# Designing a minibinder for a YecA family protein from Thiotrichaceae

Target sequence: MKSELPDYVGVERALGRANVDFSSAEIHGMACGLLVVDQATAPDTWFAQVLEGNPQDFHVQEARSLLKELFSAARQQLNDSGMAFELFLPEDDALETRVEAMQDWCQGFSFGLALAGVKDMRTLPDDSREWTEDVVRIGSSGELEMEDEEEGEESLAEIIEYLRVGVLMMNEELQPMKAAPHIH

Starting binder: MSKLEKKAEKIKDKHPRFYYIFLYFIQLLYSDDYPDYLEEKYEDDDLDEEELEELAEEKREILEEKFEEAFEKLEDATNKEIKKLIKEIGEEL

A model of the two together, with the target as the first chain:
Amino acid sequence: MKSELPDYVGVERALGRANVDFSSAEIHGMACGLLVVDQATAPDTWFAQVLEGNPQDFHVQEARSLLKELFSAARQQLNDSGMAFELFLPEDDALETRVEAMQDWCQGFSFGLALAGVKDMRTLPDDSREWTEDVVRIGSSGELEMEDEEEGEESLAEIIEYLRVGVLMMNEELQPMKAAPHIH
Amino acid sequence: MSKLEKKAEKIKDKHPRFYYIFLYFIQLLYSDDYPDYLEEKYEDDDLDEEELEELAEEKREILEEKFEEAFEKLEDATNKEIKKLIKEIGEEL
Repeated sequence: MKSELPDYVGVERALGRANVDFSSAEIHGMACGLLVVDQATAPDTWFAQVLEGNPQDFHVQEARSLLKELFSAARQQLNDSGMAFELFLPEDDALETRVEAMQDWCQGFSFGLALAGVKDMRTLPDDSREWTEDVVRIGSSGELEMEDEEEGEESLAEIIEYLRVGVLMMNEELQPMKAAPHIH
Repeated sequence: MSKLEKKAEKIKDKHPRFYYIFLYFIQLLYSDDYPDYLEEKYEDDDLDEEELEELAEEKREILEEKFEEAFEKLEDATNKEIKKLIKEIGEEL
């Protein structure tokens, strides 16, 4: 698939070597928050937030290359066909790790919206605003109390699907109103 | 700008990713939609409109205190400590 996300573990390791203090999930969420507001967004603002190290450092350059690939895949998944979009989350079997990554994704999305200029959720259309309020709440939840692993897995899957559908809805609702062609 | 929003601005330059989370919390807390948010959260409690408005005001009082306690800690807080404070406030919200 031309729009496939890069390998999660590979990106996570590259970020670690570059001393990046964001998880891969958070970075992808941030890209999505930028892109739902303006599909033509260049990754420069996103890079500036994530990669603070010396741009001549080999580890920073490696991370930048993978992140460029991630940003391009996110843009394509949001704007082509729509049904191929997926959240960038670890495939680790540890439920707690995957829940934390999902919460990181939500925090990243919220920050991406703010960077894109949505600093007041009341400016969003009703459906997007309500969904975004849920994104902020989910990203700010405490740890799941895991009495039953099967129940936790089902809950996580439902939350991921809610996030996935909501990103696509918000992308559709905001893009036609804000992505008017700029010919200049 | 509310008193809480002004206090949150202390971390805007140092911790912008966390600043906007606090800002969104404060916006929700004082919005006209907050009772509707609470209705969804406490759906099983079957609260009527008057009960939801009373709960919203009760939550505002509790959360104003929690925000002030959190903001006192922010100057020297680590990212891990800020994430913990966010979770505590988010759970009450």

None of these binders was made or tested; all structures and binding effects are predictions.

## 1. R17->F/K87->T

Q: The starting binder is our template. Its R17 touches target D21, F22 and F111 and salt-bridges E26; its K87 rests on target S141. Is R17->F/K87->T predicted to bind tighter, looser or the same?

A: Far looser. F17 meets target Q107 and F111, while T87 hardly engages. Losing arginine's polar bonds is a likely cause.

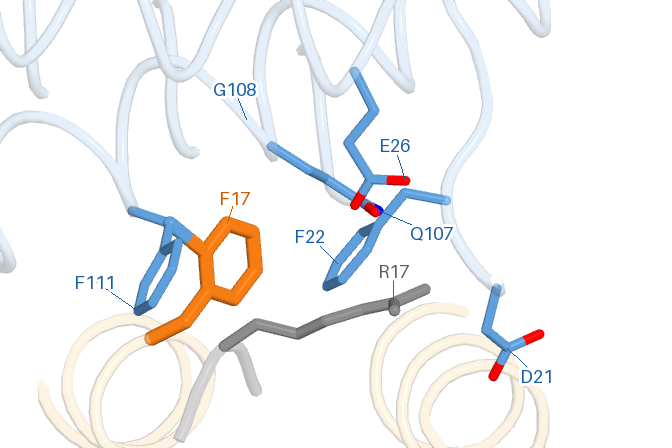
R17->F near target D21, E26 and F111, with the old side chain gray, the new orange and target residues blue. Dashes in these pictures mark polar contacts in a single prediction; the text follows the consensus of the predictions, so the two can differ.

## 2. R17->V/Y24->R

Q: Binder Y24 lies against target S110, K119, M121 and V136 and hydrogen-bonds to the A114 and V118 backbone. Suppose it is swapped along with the salt-bridging R17, giving R17->V/Y24->R. What happens?

A: Binding would probably weaken greatly. No reliable pose emerges, so contacts cannot explain why.

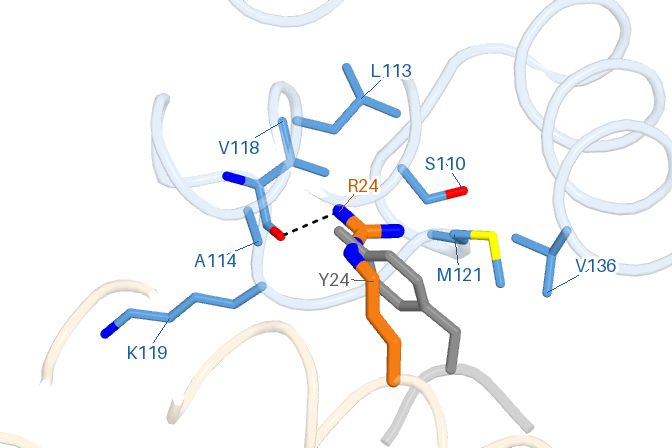
Y24->R with target A114, V118, M121 and V136.

## 3. Y24->F/N79->S

Q: Binder Y24 bonds to target backbone, and N79 to target D21. Is Y24->F/N79->S a predicted gain in affinity?

A: Yes, and this mutant becomes the template. F24 keeps the ring's packing, S79 keeps the D21 bond, and binder L28 now meets target M121, V136 and R137. The tyrosine hydroxyl appears dispensable.

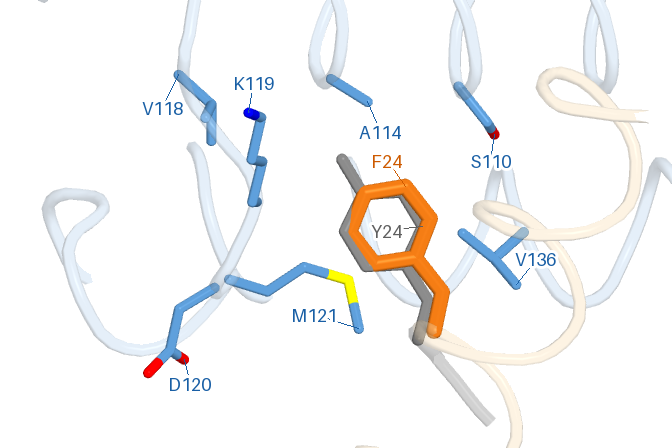
Y24->F among target S110, K119, M121 and V136.

## 4. Y20->L/L28->E

Q: Binder Y20 covers target F111, A114 and K119, while L28 touches target M121, E133, V136 and R137. What is your verdict on Y20->L/L28->E?

A: Predicted binding is about the same, so the template stays. In a shifted pose, L20 lies against target S110, A114 and K119 through M121. New salt bridges, from binder E28 to target R137 and binder D13 to target K119, may offset lost packing.

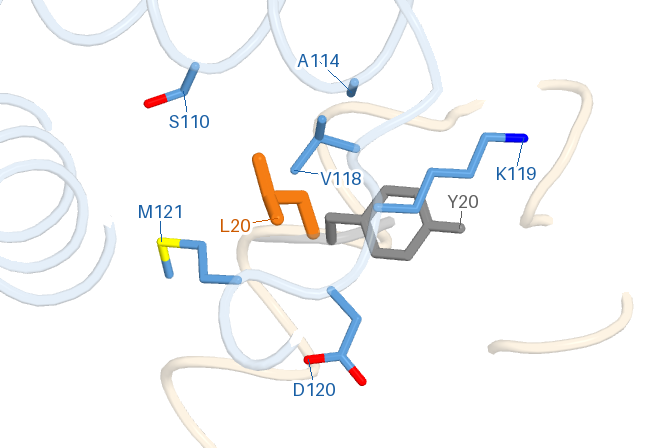
Y20->L near target A114, K119 and M121, with the old binder overlaid on the new pose.

## 5. F18->L/L28->S

Q: Binder F18 grazes target Q107, and L28 leans on the target's M121/V136 patch. What would F18->L/L28->S do to binding?

A: It would probably weaken. L18 makes no lasting contact, and S28 holds only target R137. Serine may be too small to cover the patch.

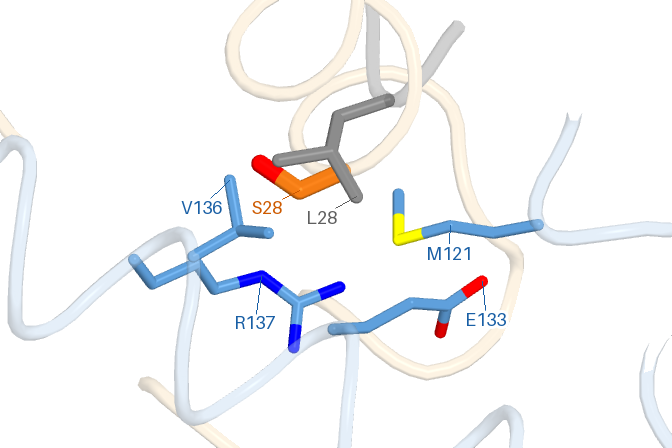
L28->S beside target M121, E133, V136 and R137.

## 6. I21->K/G90->I

Q: Binder I21 sits against target Q107, and G90 brushes target S140. Does I21->K/G90->I raise affinity?

A: No, predicted affinity falls sharply. I90 reaches S140, but K21 only skims Q107. Binder I86 leaves S140, and binder K83 loses its salt bridges to target E26 and D104. The added charge or bulk may unseat these neighbours.

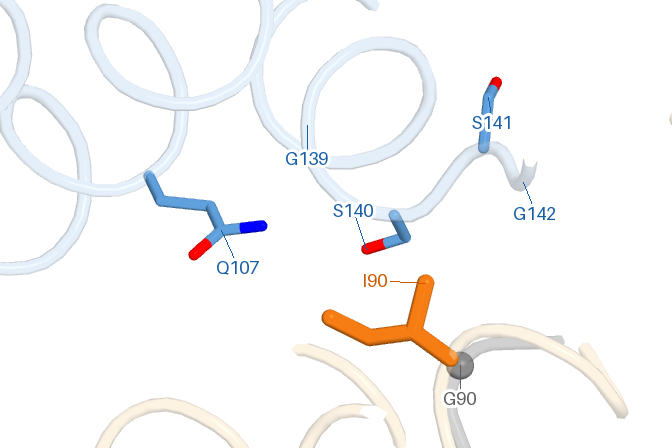
G90->I near target Q107 and S140, with the old binder overlaid on the new pose.

## 7. R17->E/F24->V

Q: Binder R17 pairs with target D21 and E26; F24 nestles among target S110, K119, M121 and V136. Is R17->E/F24->V tighter, looser or the same?

A: Looser in the prediction, with a different pose. E17 touches only target F111, and V24 moves toward target E133 and R137. Reversing the charge and removing the ring could both contribute.

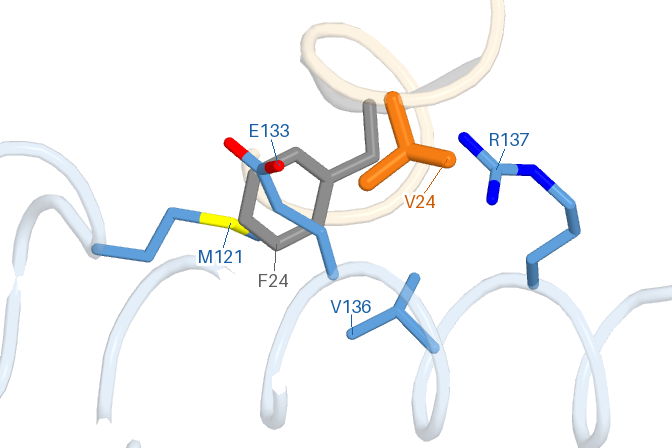
F24->V near target M121, V136 and R137, with the old binder overlaid on the new pose.

## 8. I86->N/E91->K

Q: Binder I86 rests on target S140, and E91 grazes target S140 and G142. Suppose we introduce I86->N/E91->K. What follows?

A: Binding would probably weaken, although N86 hydrogen-bonds to S140 and K91 meets G142. The cost may lie elsewhere, as binder K83 loses its pairing with target E26.

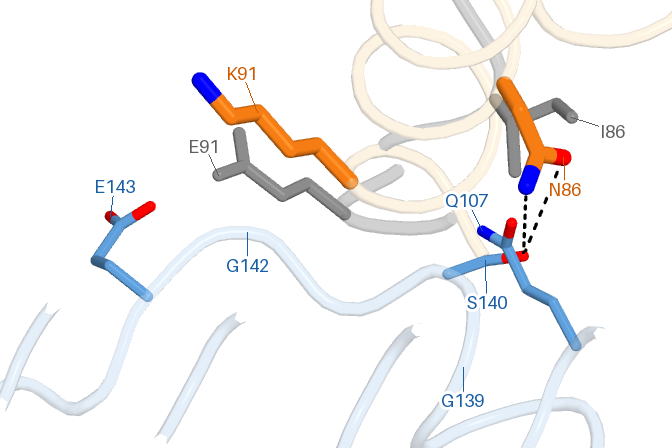
I86->N/E91->K near target Q107, S140 and G142.

## 9. F18->Y/Y37->E

Q: Binder F18 skims target Q107, and Y37 lies along target R137. Does F18->Y/Y37->E gain affinity?

A: No, predicted affinity is essentially unchanged. Y18 remains peripheral. E37 salt-bridges R137 but approaches the target's acidic E133, so attraction and repulsion may cancel.

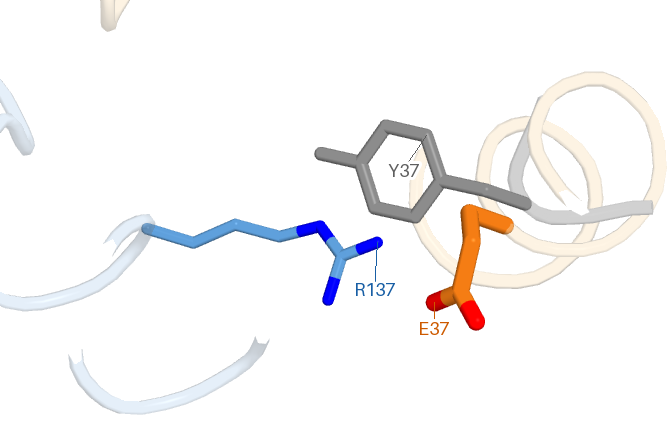
Y37->E beside target R137.

## 10. L28->Q/S79->D

Q: Binder L28 covers the patch around target V136, and S79 bonds to target D21. What is your call on L28->Q/S79->D?

A: Looser binding is predicted. Q28 hydrogen-bonds to target R137 and the E133 backbone but loses V136. D79 sets one acid beside another, probably repelling D21.

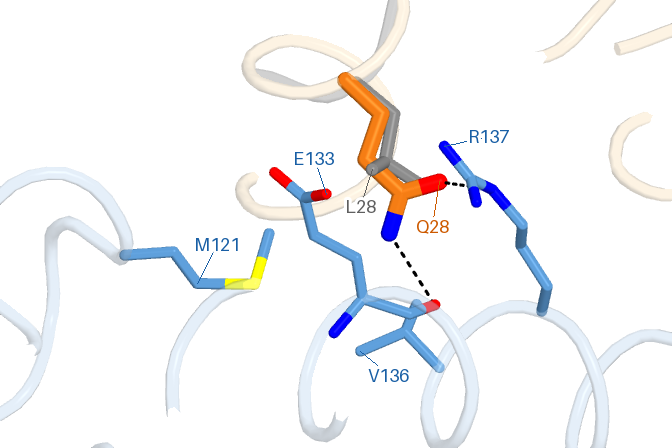
L28->Q among target M121, E133, V136 and R137.

## 11. Y20->W/I86->T

Q: Binder Y20 spans target F111, A114 and K119, and I86 touches target S140. How would binding respond to Y20->W/I86->T?

A: Probably with little change. W20 covers the same residues, and T86 hydrogen-bonds to target Q107. A larger ring seems to fit, and isoleucine at 86 looks replaceable.

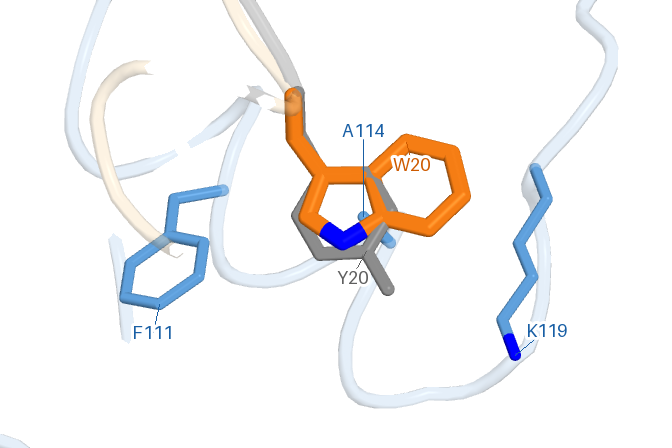
Y20->W against target F111, A114 and K119.

## 12. Q27->F/L93->N

Q: Binder Q27 hydrogen-bonds to the backbone of target K119 and M121, whereas L93 has no stable target partner. Does Q27->F/L93->N improve affinity?

A: No, computed affinity drops steeply. F27 lies against target M121 and R122, and N93 grazes target R137. A phenyl ring cannot replace the amide's backbone bonds, which likely explains much of the loss.

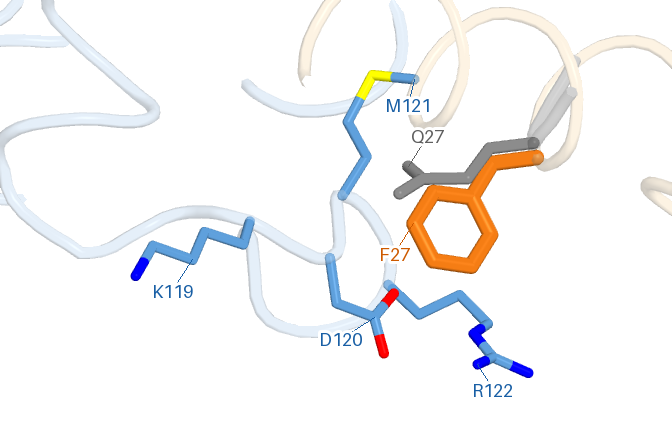
Q27->F beside target K119, M121 and R122.

## 13. L23->A/L28->H

Q: Binder L23 brushes target K119, and L28 contacts target M121, E133, V136 and R137. Tighter, looser or the same for L23->A/L28->H?

A: Looser, by prediction. A23 has no steady contact, and H28 scarcely reaches R137. The leucines' contacts apparently go uncompensated.

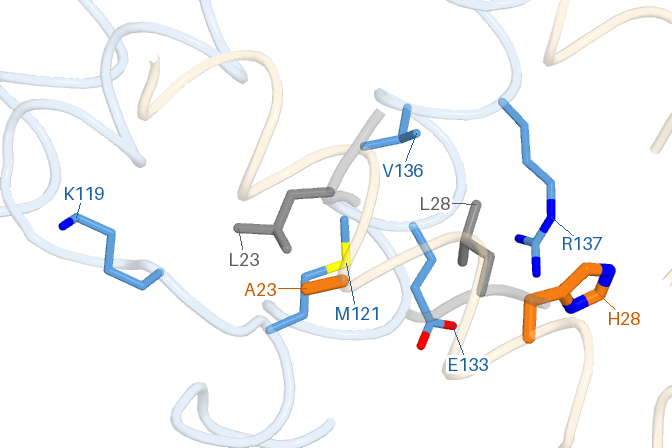
L23->A/L28->H near target K119, M121, V136 and R137.

## 14. I21->H/Y37->E

Q: Binder I21 meets target Q107, and Y37 meets target R137. Suppose the template carries I21->H/Y37->E. What happens to binding?

A: Probably very little. H21 touches target Q107 and S110, and E37 salt-bridges R137. These gains may balance lost bonds to target D21 and R129.

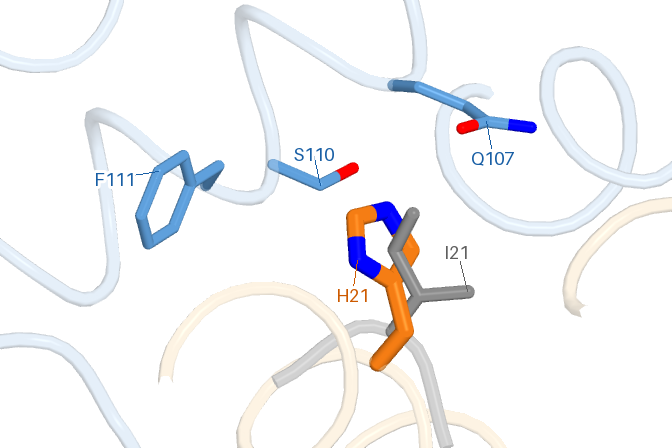
I21->H near target Q107, S110 and F111.

## 15. Y20->G/I21->G

Q: Binder Y20 and I21 together cover target Q107, F111, A114 and K119. Is Y20->G/I21->G a gain-of-affinity mutant?

A: No, predicted affinity is greatly reduced. The glycines make only glancing contact, and binder L28 loses target M121, E133 and V136. Adjacent glycines remove packing surface and may also destabilize the helix.

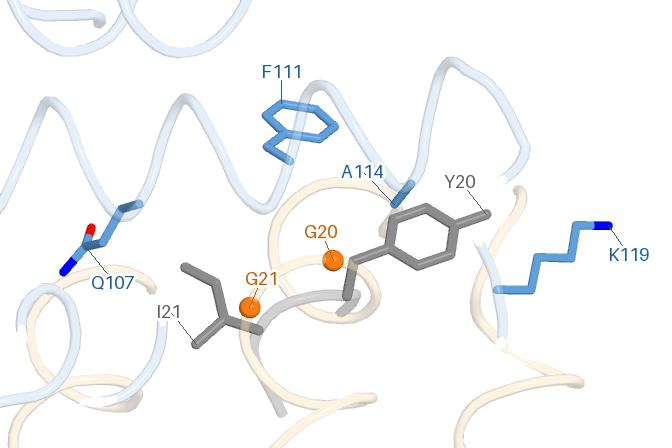
Y20->G/I21->G opposite target Q107, F111, A114 and K119.

## 16. F25->M/K87->S

Q: Binder F25 touches target V136 and S140, and in this template K87 hydrogen-bonds to target Q103. What is your verdict on F25->M/K87->S?

A: Tighter binding is predicted, and both swaps are kept. M25 retains S140, S87 bonds to the backbone of target S141, and binder F24 gains target A114. A short serine may suit this target loop, though neither swap is assessed alone.

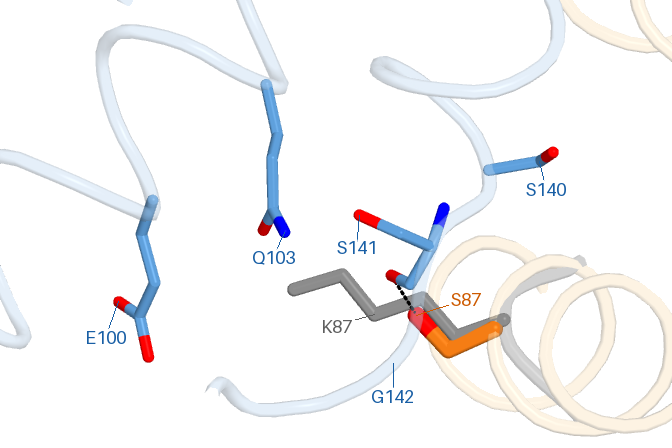
K87->S near target Q103, S140 and S141.

## The best design

The best design carries Y24->F/F25->M/N79->S/K87->S and is predicted to bind far better than the start, with a confidently modelled interface.

Final binder: MSKLEKKAEKIKDKHPRFYYIFLFMIQLLYSDDYPDYLEEKYEDDDLDEEELEELAEEKREILEEKFEEAFEKLEDATSKEIKKLISEIGEEL

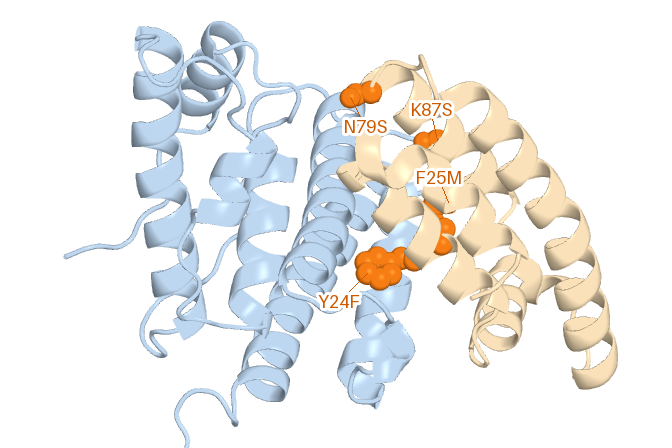
The final complex, with the target pale blue, the binder pale orange and side chains changed from the start as orange spheres.

## What this target wants

Because swaps come in pairs, preferences at single positions are inferences. The predictions favor a binder helix with arginine at 17 facing target D21 and E26, and glutamine at 27 bonding to the target backbone at K119 and M121. Between them, they favor a bulky hydrophobic residue at 20, isoleucine or histidine at 21, phenylalanine at 24 against target M121 and V136, and possibly methionine at 25. Leucine suits 28, although glutamate paired with target R137 is tolerated alongside Y20->L.

On another binder helix, they favor serines at 79 and 87, bonding to target D21 and S141, and lysine at 83 near target E26 and D104.

The predictions argue against replacing binder R17 or Q27, stripping 20 and 21 to glycine, combining lysine at 21 with isoleucine at 90, giving up packing at 24 or 28 without compensation, or placing an acid beside target D21.